# A two-helix minibinder against ZapA

The starting design is a 63-residue minibinder, two helices joined by a loop, modelled against the cell division protein ZapA from Paracoccaceae.

Target sequence: MPEVHIAIGGRQFEVACQEGEQPFLESAAAMLDAEAQTMTEQLGRIPESRMLLMAGLLLADKTISMEDRVASLEAEITKLQTQLSDASTKPAQRIEVPVIPAGLSDSLAELAAQAEALAEDMEQAAPA

Starting design: SPPFRRRLRRIAAMFELLLKLAEEEAANGGGGDDDEAFTEEFVVKFFQILLPRALRDAAAEAQ

Predicted starting complex, target first:
């Protein structure tokens, strides 16, 4: 049985593992050690069992929060895909349903005049 | 947001758990005072790490 040496929160552990599993154990220990180090940098040596409990709780909170984030993002993707599908079935309807009030013929005429009279790259038009 | 409120509840539950453990160790005299003592100072630090992390995550999600 190969053995792997891991460090968590300033404490050393030697663990027997199956051949080929050392990198997985090292990666898991590094995650736990990262959380433990955020505590021990200010507090120094924490009793081992409590250090491991607290590091585990910090990591568990991060994991659950990431799961919640993934679920929220998946819901957002579904919603956006539905909105995109609706836009595809109404291609001319990117409309901007401009609510054109009934008394708007003057405004439309003004816009047409602006587009025509200015012709300055179409950026502006003169009223009238 | 519901995920953020759930996270705050979990944080509060973890804080209560750790505080209870620290109080029990102080009251019961804990076995080996040798490598003592899981104290409220460690519990406060736990909260000081976890709460700002939750707030930063919530702010990042709002963007």
């Amino acid at each position: 049985m190969p053995e792997v040496h891991i460090a968590i929160g300033g404490r050393q552990f030697e663990v027997a593992c199956q051949e080929g599993e050392q990198p997985f154990l090292e990666s898991a220990a590094a995650m736990l050690d990262a959380e433990a180090q955020t505590m021990t940098e200010q507090l120094g040596r924490i009793p081992e069992s409590r250090m491991l409990l607290m590091a585990g709780l910090l990591l568990a909170d991060k994991t659950i929060s990431m799961e919640d984030r993934v679920a929220s993002l998946e819901a957002e993707i579904t919603k956006l895909q539905t909105q995109l599908s609706d836009a595809s079935t109404k291609p001319a309807q990117r409309i901007e349903v401009p609510v054109i009030p009934a008394g708007l013929s003057d405004s439309l005429a003004e816009l047409a005049a602006q587009a025509e009279a200015l012709a300055e790259d179409m950026e502006q038009a003169a009223p009238a | 947001s519901p995920p953020f409120r759930r996270r705050l509840r979990r944080i509060a539950a973890m804080f209560e758990l750790l505080l209870k453990l620290a109080e029990e160790e102080a009251a019961n005299g804990g076995g080996g005072d040798d490598d003592e003592a899981f104290t409220e100072e460690f519990v406060v630090k736990f909260f000081q790490i976890l709460l700002p992390r939750a707030l930063r995550d919530a702010a990042a999600e709002a963007q």

On the binder's first helix, Arg6, Arg7 and Arg10 face the target's acidic Asp61 and Asp68, while Glu25 pairs with its Arg50. The binder's Met14, Leu18, Phe38, Phe42, Phe46 and Leu50 cover a largely hydrophobic surface that includes the target's Leu43, Met54, Leu57 and Leu58. All structures here are computed models, and the binding outcomes are predictions drawn from them, not measurements. Each round mutates the working design, the best so far.

## The hydrophobic face and its borders

Round 1. The R10M, L50H mutant should bind the target less avidly than the starting design. Met10 still packs against the target's Ile64 but cannot keep arginine's salt bridge to Asp68. The more polar His50 retains the target's Leu58, trading Asp61 for Thr38. The pose shifts, and the binder's Arg53 loses its bridge to the target's Glu35. Either mutation could be responsible.

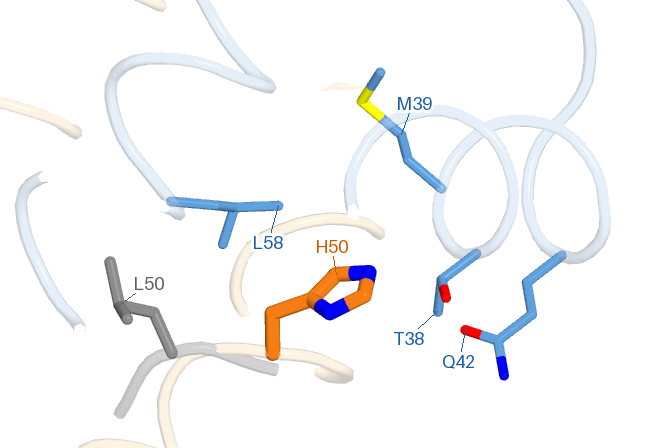
L50H near target Thr38, Met39, Gln42 and Leu58, with the old binder laid onto the new pose; in close-ups, old side chains are gray, new ones orange and target residues blue. The close-ups each come from a single predicted structure, whose polar contacts are dashed; some don't hold up in repeat predictions, and the text doesn't count them.

Round 2. With L18Y and E36D, predicted binding drops sharply. The binder's Leu18 sits against the target's Leu53, Met54 and Leu57, whereas its Glu36 only grazes the target's Pro47. A bulky, hydroxyl-bearing ring may fit that greasy patch poorly, but the mutant has no reliable pose in which to check.

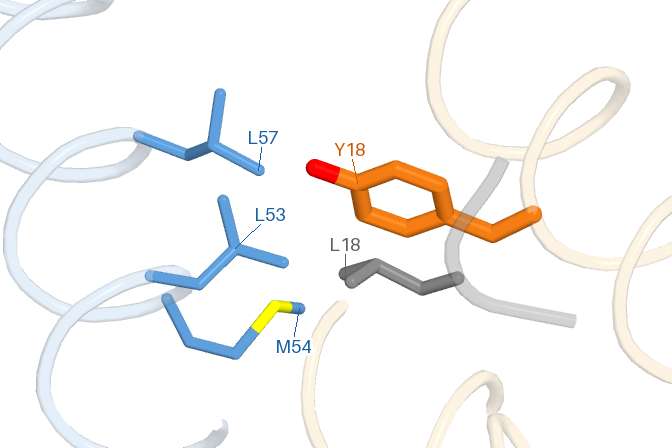
L18Y beside target Leu53, Met54 and Leu57.

Round 3. F46P with L50M greatly weakens predicted binding. The binder's Phe46 spans the target's Met39, Met54, Leu57 and Leu58, and its Leu50 lies on Leu58 and Asp61. Proline removes the ring and tends to disrupt helices, making it the likelier cause, though the placement of this mutant is also too uncertain to interpret.

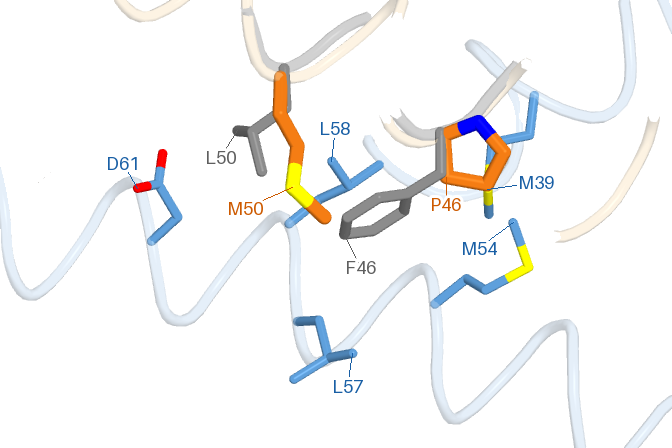
F46P and L50M laid onto the earlier pose, with target Met39, Met54, Leu57, Leu58 and Asp61.

Round 4. For K45L and I49V versus the working design, the predicted advantage goes to the working design. Binder position 45 leaves the target's Leu43 for Met39 and Leu58, while position 49 keeps Thr38 and exchanges Met39 for Leu58. The pose moves, creating some contacts but breaking others, including the bridge from binder Arg6 to target Asp68. The added hydrophobic surface may favor a poorer seating.

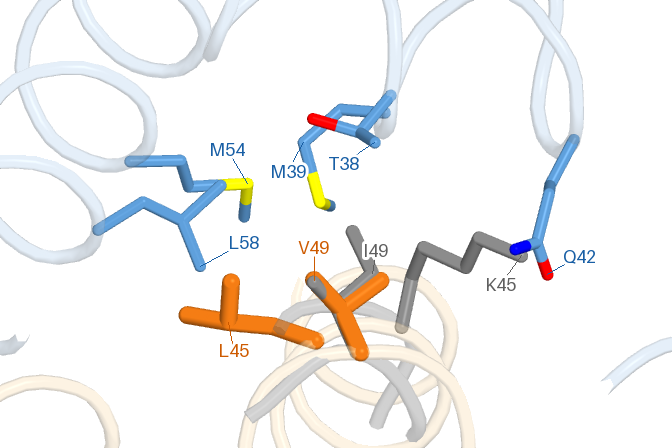
K45L and I49V near target Thr38, Met39, Gln42, Met54 and Leu58, with the old binder laid onto the new pose.

Round 5. I'd call A37R with F42H a predicted winner for binding. Arg37, in the binder's loop, only brushes the target's Pro47, as alanine did. His42 keeps the target's Leu43 and Ile46 but releases Pro47, which the binder's Phe38 picks up. Binder Leu18 also loses target Leu53. A smaller, more polar ring may suit this edge of the patch, but the mutations are not tested separately. Both enter the working design.

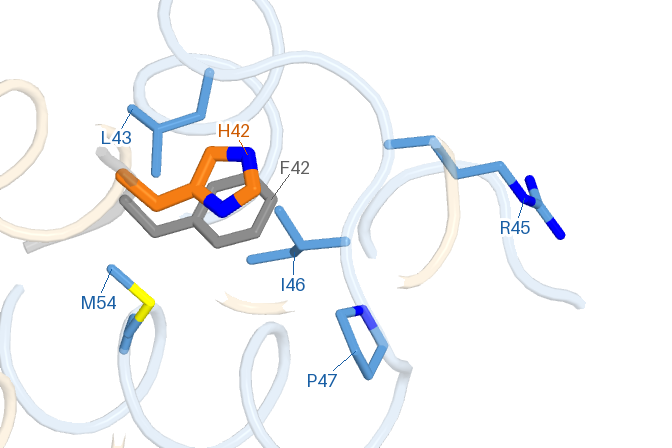
F42H among target Leu43, Arg45, Ile46, Pro47 and Met54.

Round 6. M14I and P52S, placed in the working design, shift predicted binding favorably. Ile14 rests on the target's Leu57 as methionine did, and position 52 has no stable target contact before or after. The binder's Ile49 leaves the target's Thr38 and Met39. These contacts do not explain the gain, although replacing proline could let the second helix form more regularly. Both mutations are carried forward.

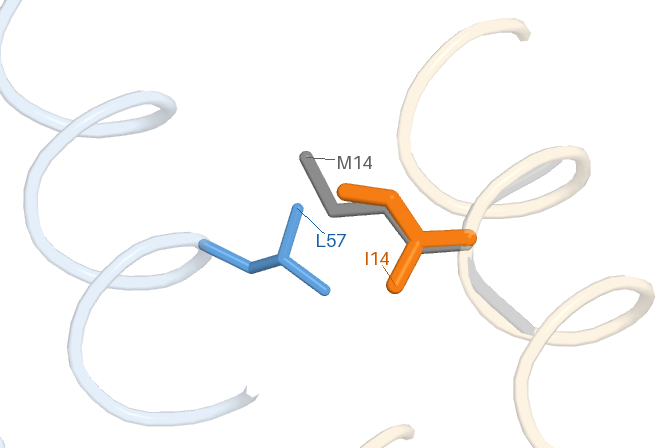
M14I beside target Leu57, with the old binder laid onto the new pose.

Round 7. The L18I, I49V mutant should bind about as well as the working design. Ile18 keeps leucine's contacts with the target's Met54 and Leu57, and Val49 touches its Gln42, as Ile49 now does. These modest aliphatic swaps seem to preserve the fit, and neither is kept.

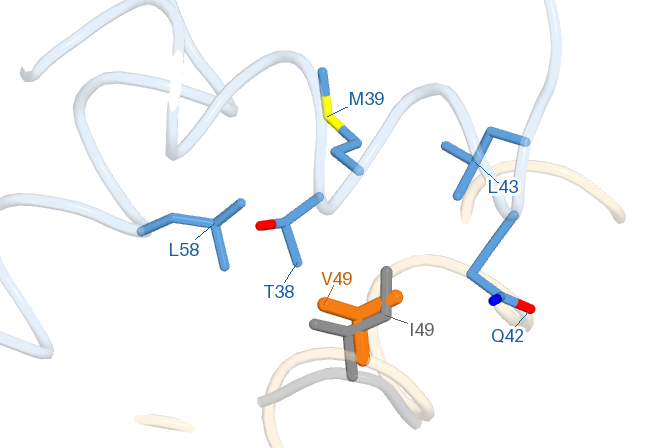
I49V near target Thr38, Met39, Gln42, Leu43 and Leu58.

## Charged contacts and neighboring packing

Round 8. If you make R10T and R53Q, predicted binding goes down. In the working design, the binder's Arg10 bridges to the target's Asp61, hydrogen-bonds to Ser65 and packs on Ile64. Short, neutral threonine holds none of these. Gln53 gives up the bridge to the target's Glu35 and only skims Thr38 and Leu58. Both helices lose a charge pair, so this round alone cannot apportion the cost.

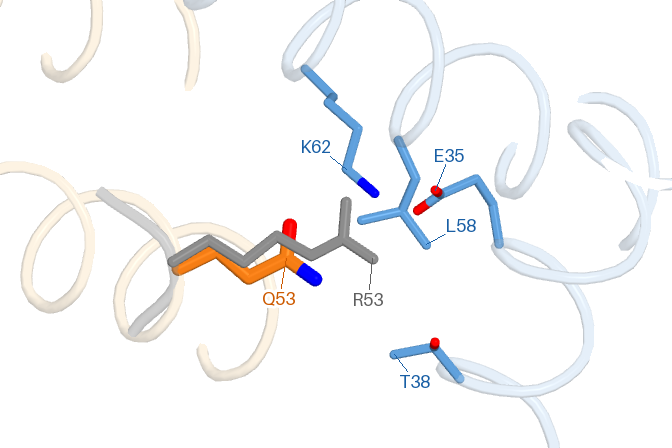
R53Q near target Glu35, Thr38, Leu58 and Lys62.

Round 9. E36Q with L55K leaves predicted binding essentially unchanged. The binder's Glu36, which now pairs with the target's Arg11, loses that bridge as glutamine but still packs against Arg45. Position 55 stays clear of the target. The loop's salt bridge appears dispensable, and the working design stands.

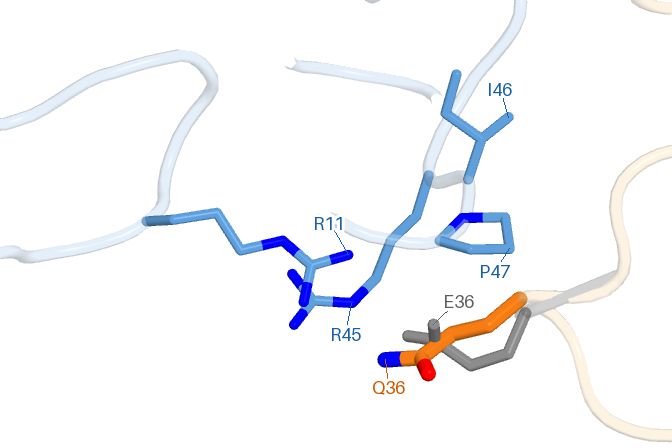
E36Q near target Arg11, Arg45, Ile46 and Pro47.

Round 10. I14F and A62M against the working design come out as a predicted tie. Phe14 takes over isoleucine's contact with the target's Leu57, which the binder's Phe46 now also reaches, while position 62 has no lasting contact either way. There seems to be room for a ring at 14, but no evident reward. Neither mutation is retained.

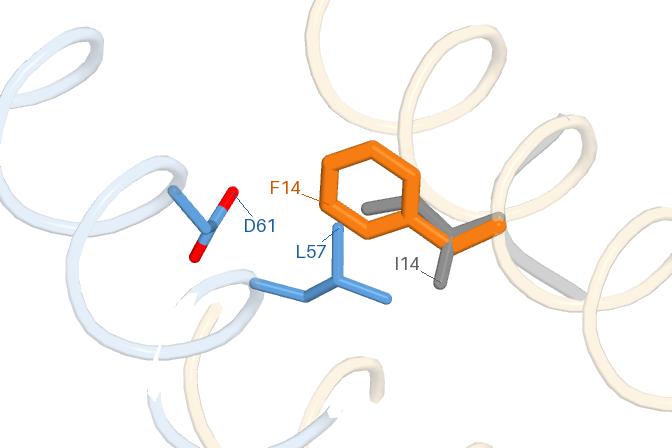
I14F beside target Leu57 and Asp61.

Round 11. I'd call K45R with F46V a predicted loser for binding. Arg45 on the binder keeps the target's Leu43, adds Met39 and hydrogen-bonds to the backbone of Thr38. Val46 holds the target's Met39 and Met54 but no longer reaches Leu58, which the binder's Ile49 picks up. Valine probably underfills the space left by the ring, and the new contacts apparently do not compensate.

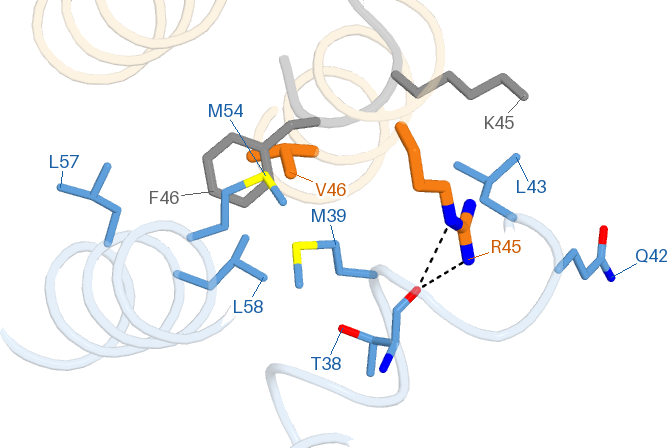
K45R and F46V with target Thr38, Met39, Gln42, Leu43, Met54, Leu57 and Leu58.

Round 12. Introducing I14V and E25I shifts predicted binding unfavorably. Val14 still meets the target's Leu57, but Ile25 cannot replace glutamate's salt bridge and hardly touches the target's Arg50. The binder's Arg10 also loses its polar links to the target's Asp61 and Ser65. The missing charge pairs are a plausible cause, though the smaller side chain at 14 may contribute.

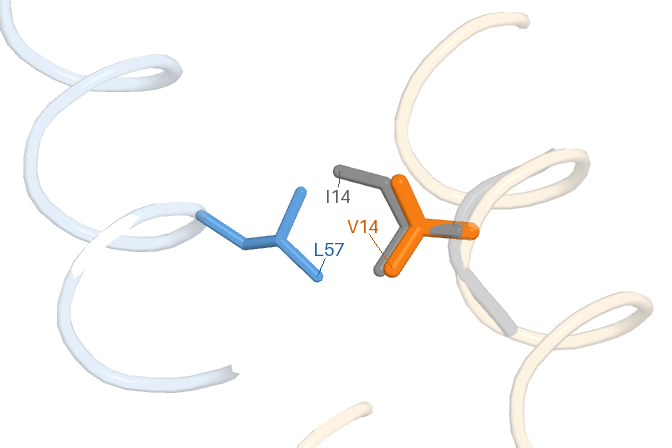
I14V beside target Leu57.

## The second helix and the loop

Round 13. The R53Q, L55I mutant should bind much as the working design does, and is not adopted. Gln53 again forfeits the bridge to the target's Glu35, and position 55 remains without steady contact. The binder's Arg10 gains packing and a backbone hydrogen bond at the target's Asp61. Since R53Q is tolerated here, R10T becomes the likelier source of the loss in round 8.

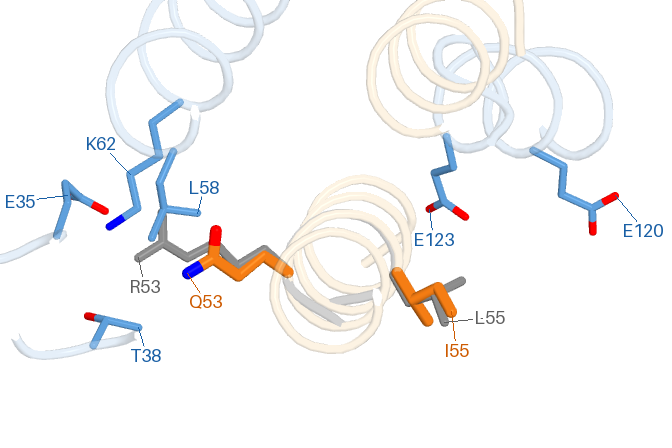
R53Q and L55I, with target Glu35, Thr38, Leu58, Lys62, Glu120 and Glu123.

Round 14. Make F38L and R53F, and predicted binding stays about level. Leu38 in the binder's loop keeps the target's Arg50 and Met54 but lets go of Pro47. Phe53 exchanges the bridge to the target's Glu35 for packing on Thr38 and Leu58. Both swaps may be harmless, or one may offset the other. The working design is unchanged.

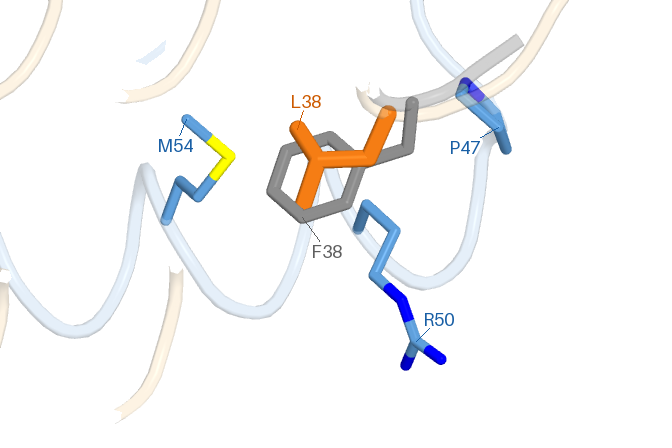
F38L beside target Pro47, Arg50 and Met54.

Round 15. D35K with R53K has no appreciable effect on predicted binding. Lys53 preserves the bridge to the target's Glu35. Binder position 35 makes only glancing contact with the target's Arg45 as either aspartate or lysine, which probably explains why reversing its charge matters so little. Neither mutation goes forward.

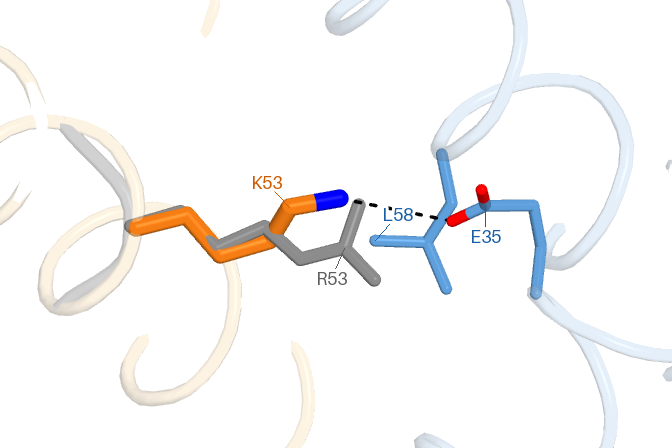
R53K near target Glu35 and Leu58, with the old binder laid onto the new pose.

## Around the target's Ser65 and Met54

Round 16. L55R and E61W versus the working design give a predicted draw. Position 55 still does not engage the target. The binder's Glu61 has a salt bridge to the target's Arg69, which Trp61 trades for packing on Ser65, Met66 and Arg69 and a backbone hydrogen bond to Arg69. The broader contact may just repay the lost charge pair, and the pair is set aside.

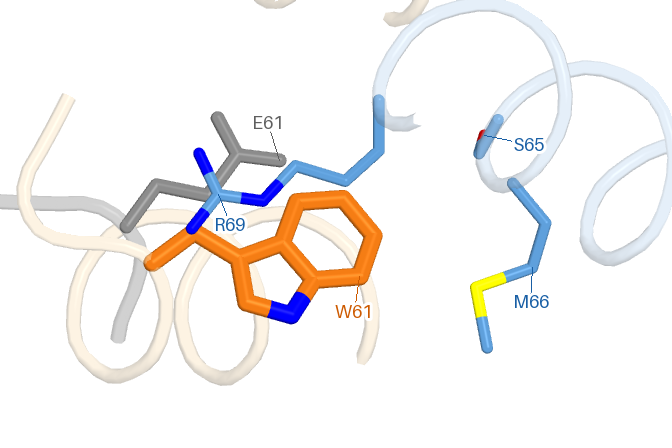
E61W against target Ser65, Met66 and Arg69.

Round 17. I'd call R7Y with A59N a heavy loser for predicted binding. The binder's Arg7 bridges to the target's Asp61 and both packs on and hydrogen-bonds to Ser65, whereas Tyr7 scarcely reaches Asp61. The pose shifts, and binder Arg10 also loses its hydrogen bond to Ser65. Position 59 has no steady contact in either form, so losing Arg7 is the more probable explanation.

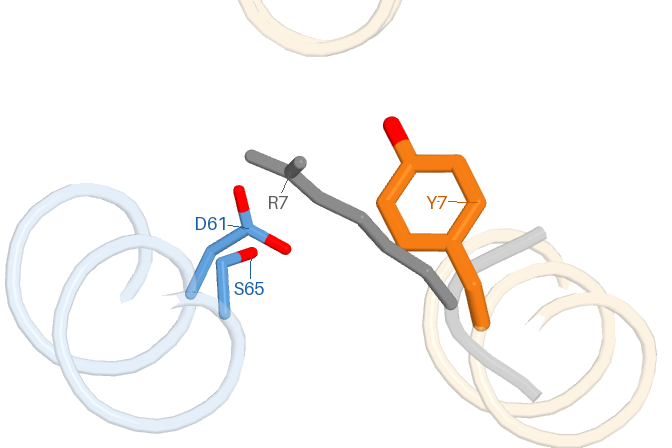
R7Y beside target Asp61 and Ser65.

Round 18. E36L and F46Y, placed in the working design, leave predicted binding about where it was. Leu36 swaps the bridge to the target's Arg11 for packing along Arg45, Ile46 and Pro47. Tyr46 preserves the ring's contacts with the target's Met39, Met54 and Leu58 and adds hydrogen bonds to the backbone of the latter two. Keeping the ring seems sufficient, with no net gain evident from the hydroxyl. Neither mutation is kept.

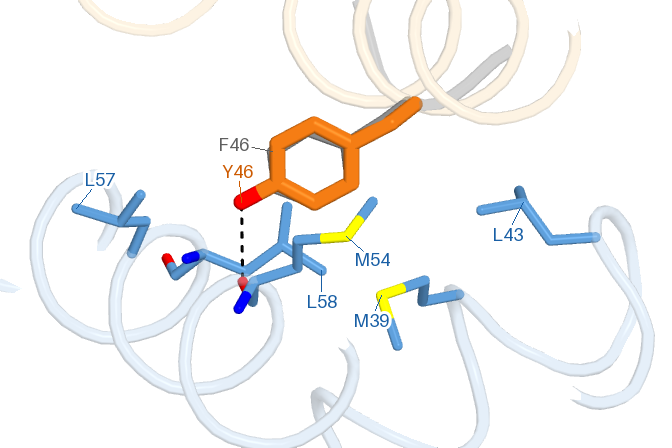
F46Y among target Met39, Leu43, Met54, Leu57 and Leu58.

## The resulting design and what ZapA favors

The best design is the one from round 6, carrying M14I, A37R, F42H and P52S. It is predicted to bind far better than the start, and its interface is modelled with confidence.

Final design: SPPFRRRLRRIAAIFELLLKLAEEEAANGGGGDDDERFTEEHVVKFFQILLSRALRDAAAEAQ

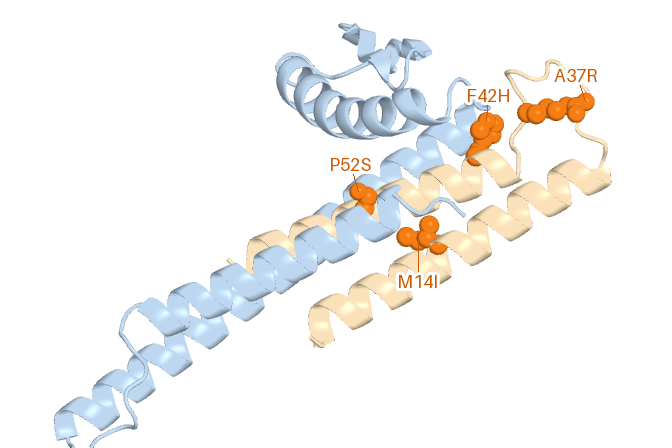
The final complex, with the target pale blue, the binder pale orange and side chains that differ from the start as orange spheres.

The predictions favor a hydrophobic center flanked by complementary charges, though paired mutations make each position's role an inference. On the binder's first helix, they favor arginines at 7 and 10, facing the target's Asp61 and Ser65, and glutamate at 25, facing its Arg50. Binder Arg6 pairs with target Asp68 but is never varied.

Over the target's Met39, Met54, Leu57 and Leu58, the models prefer phenylalanine or tyrosine at binder position 46, leucine or isoleucine at 18, isoleucine or phenylalanine at 14, and the original leucine at 50. His42 with Arg37, and Ile14 with Ser52, are favored as pairs. Binder positions 35, 36, 53, 55 and 61 tolerate changes of charge, and extra contacts there bring no clear predicted gain.

The predictions argue against removing the charges at binder positions 7, 10 and 25, replacing the ring at 46 with valine or proline, putting tyrosine at 18, or combining Leu45 with Val49.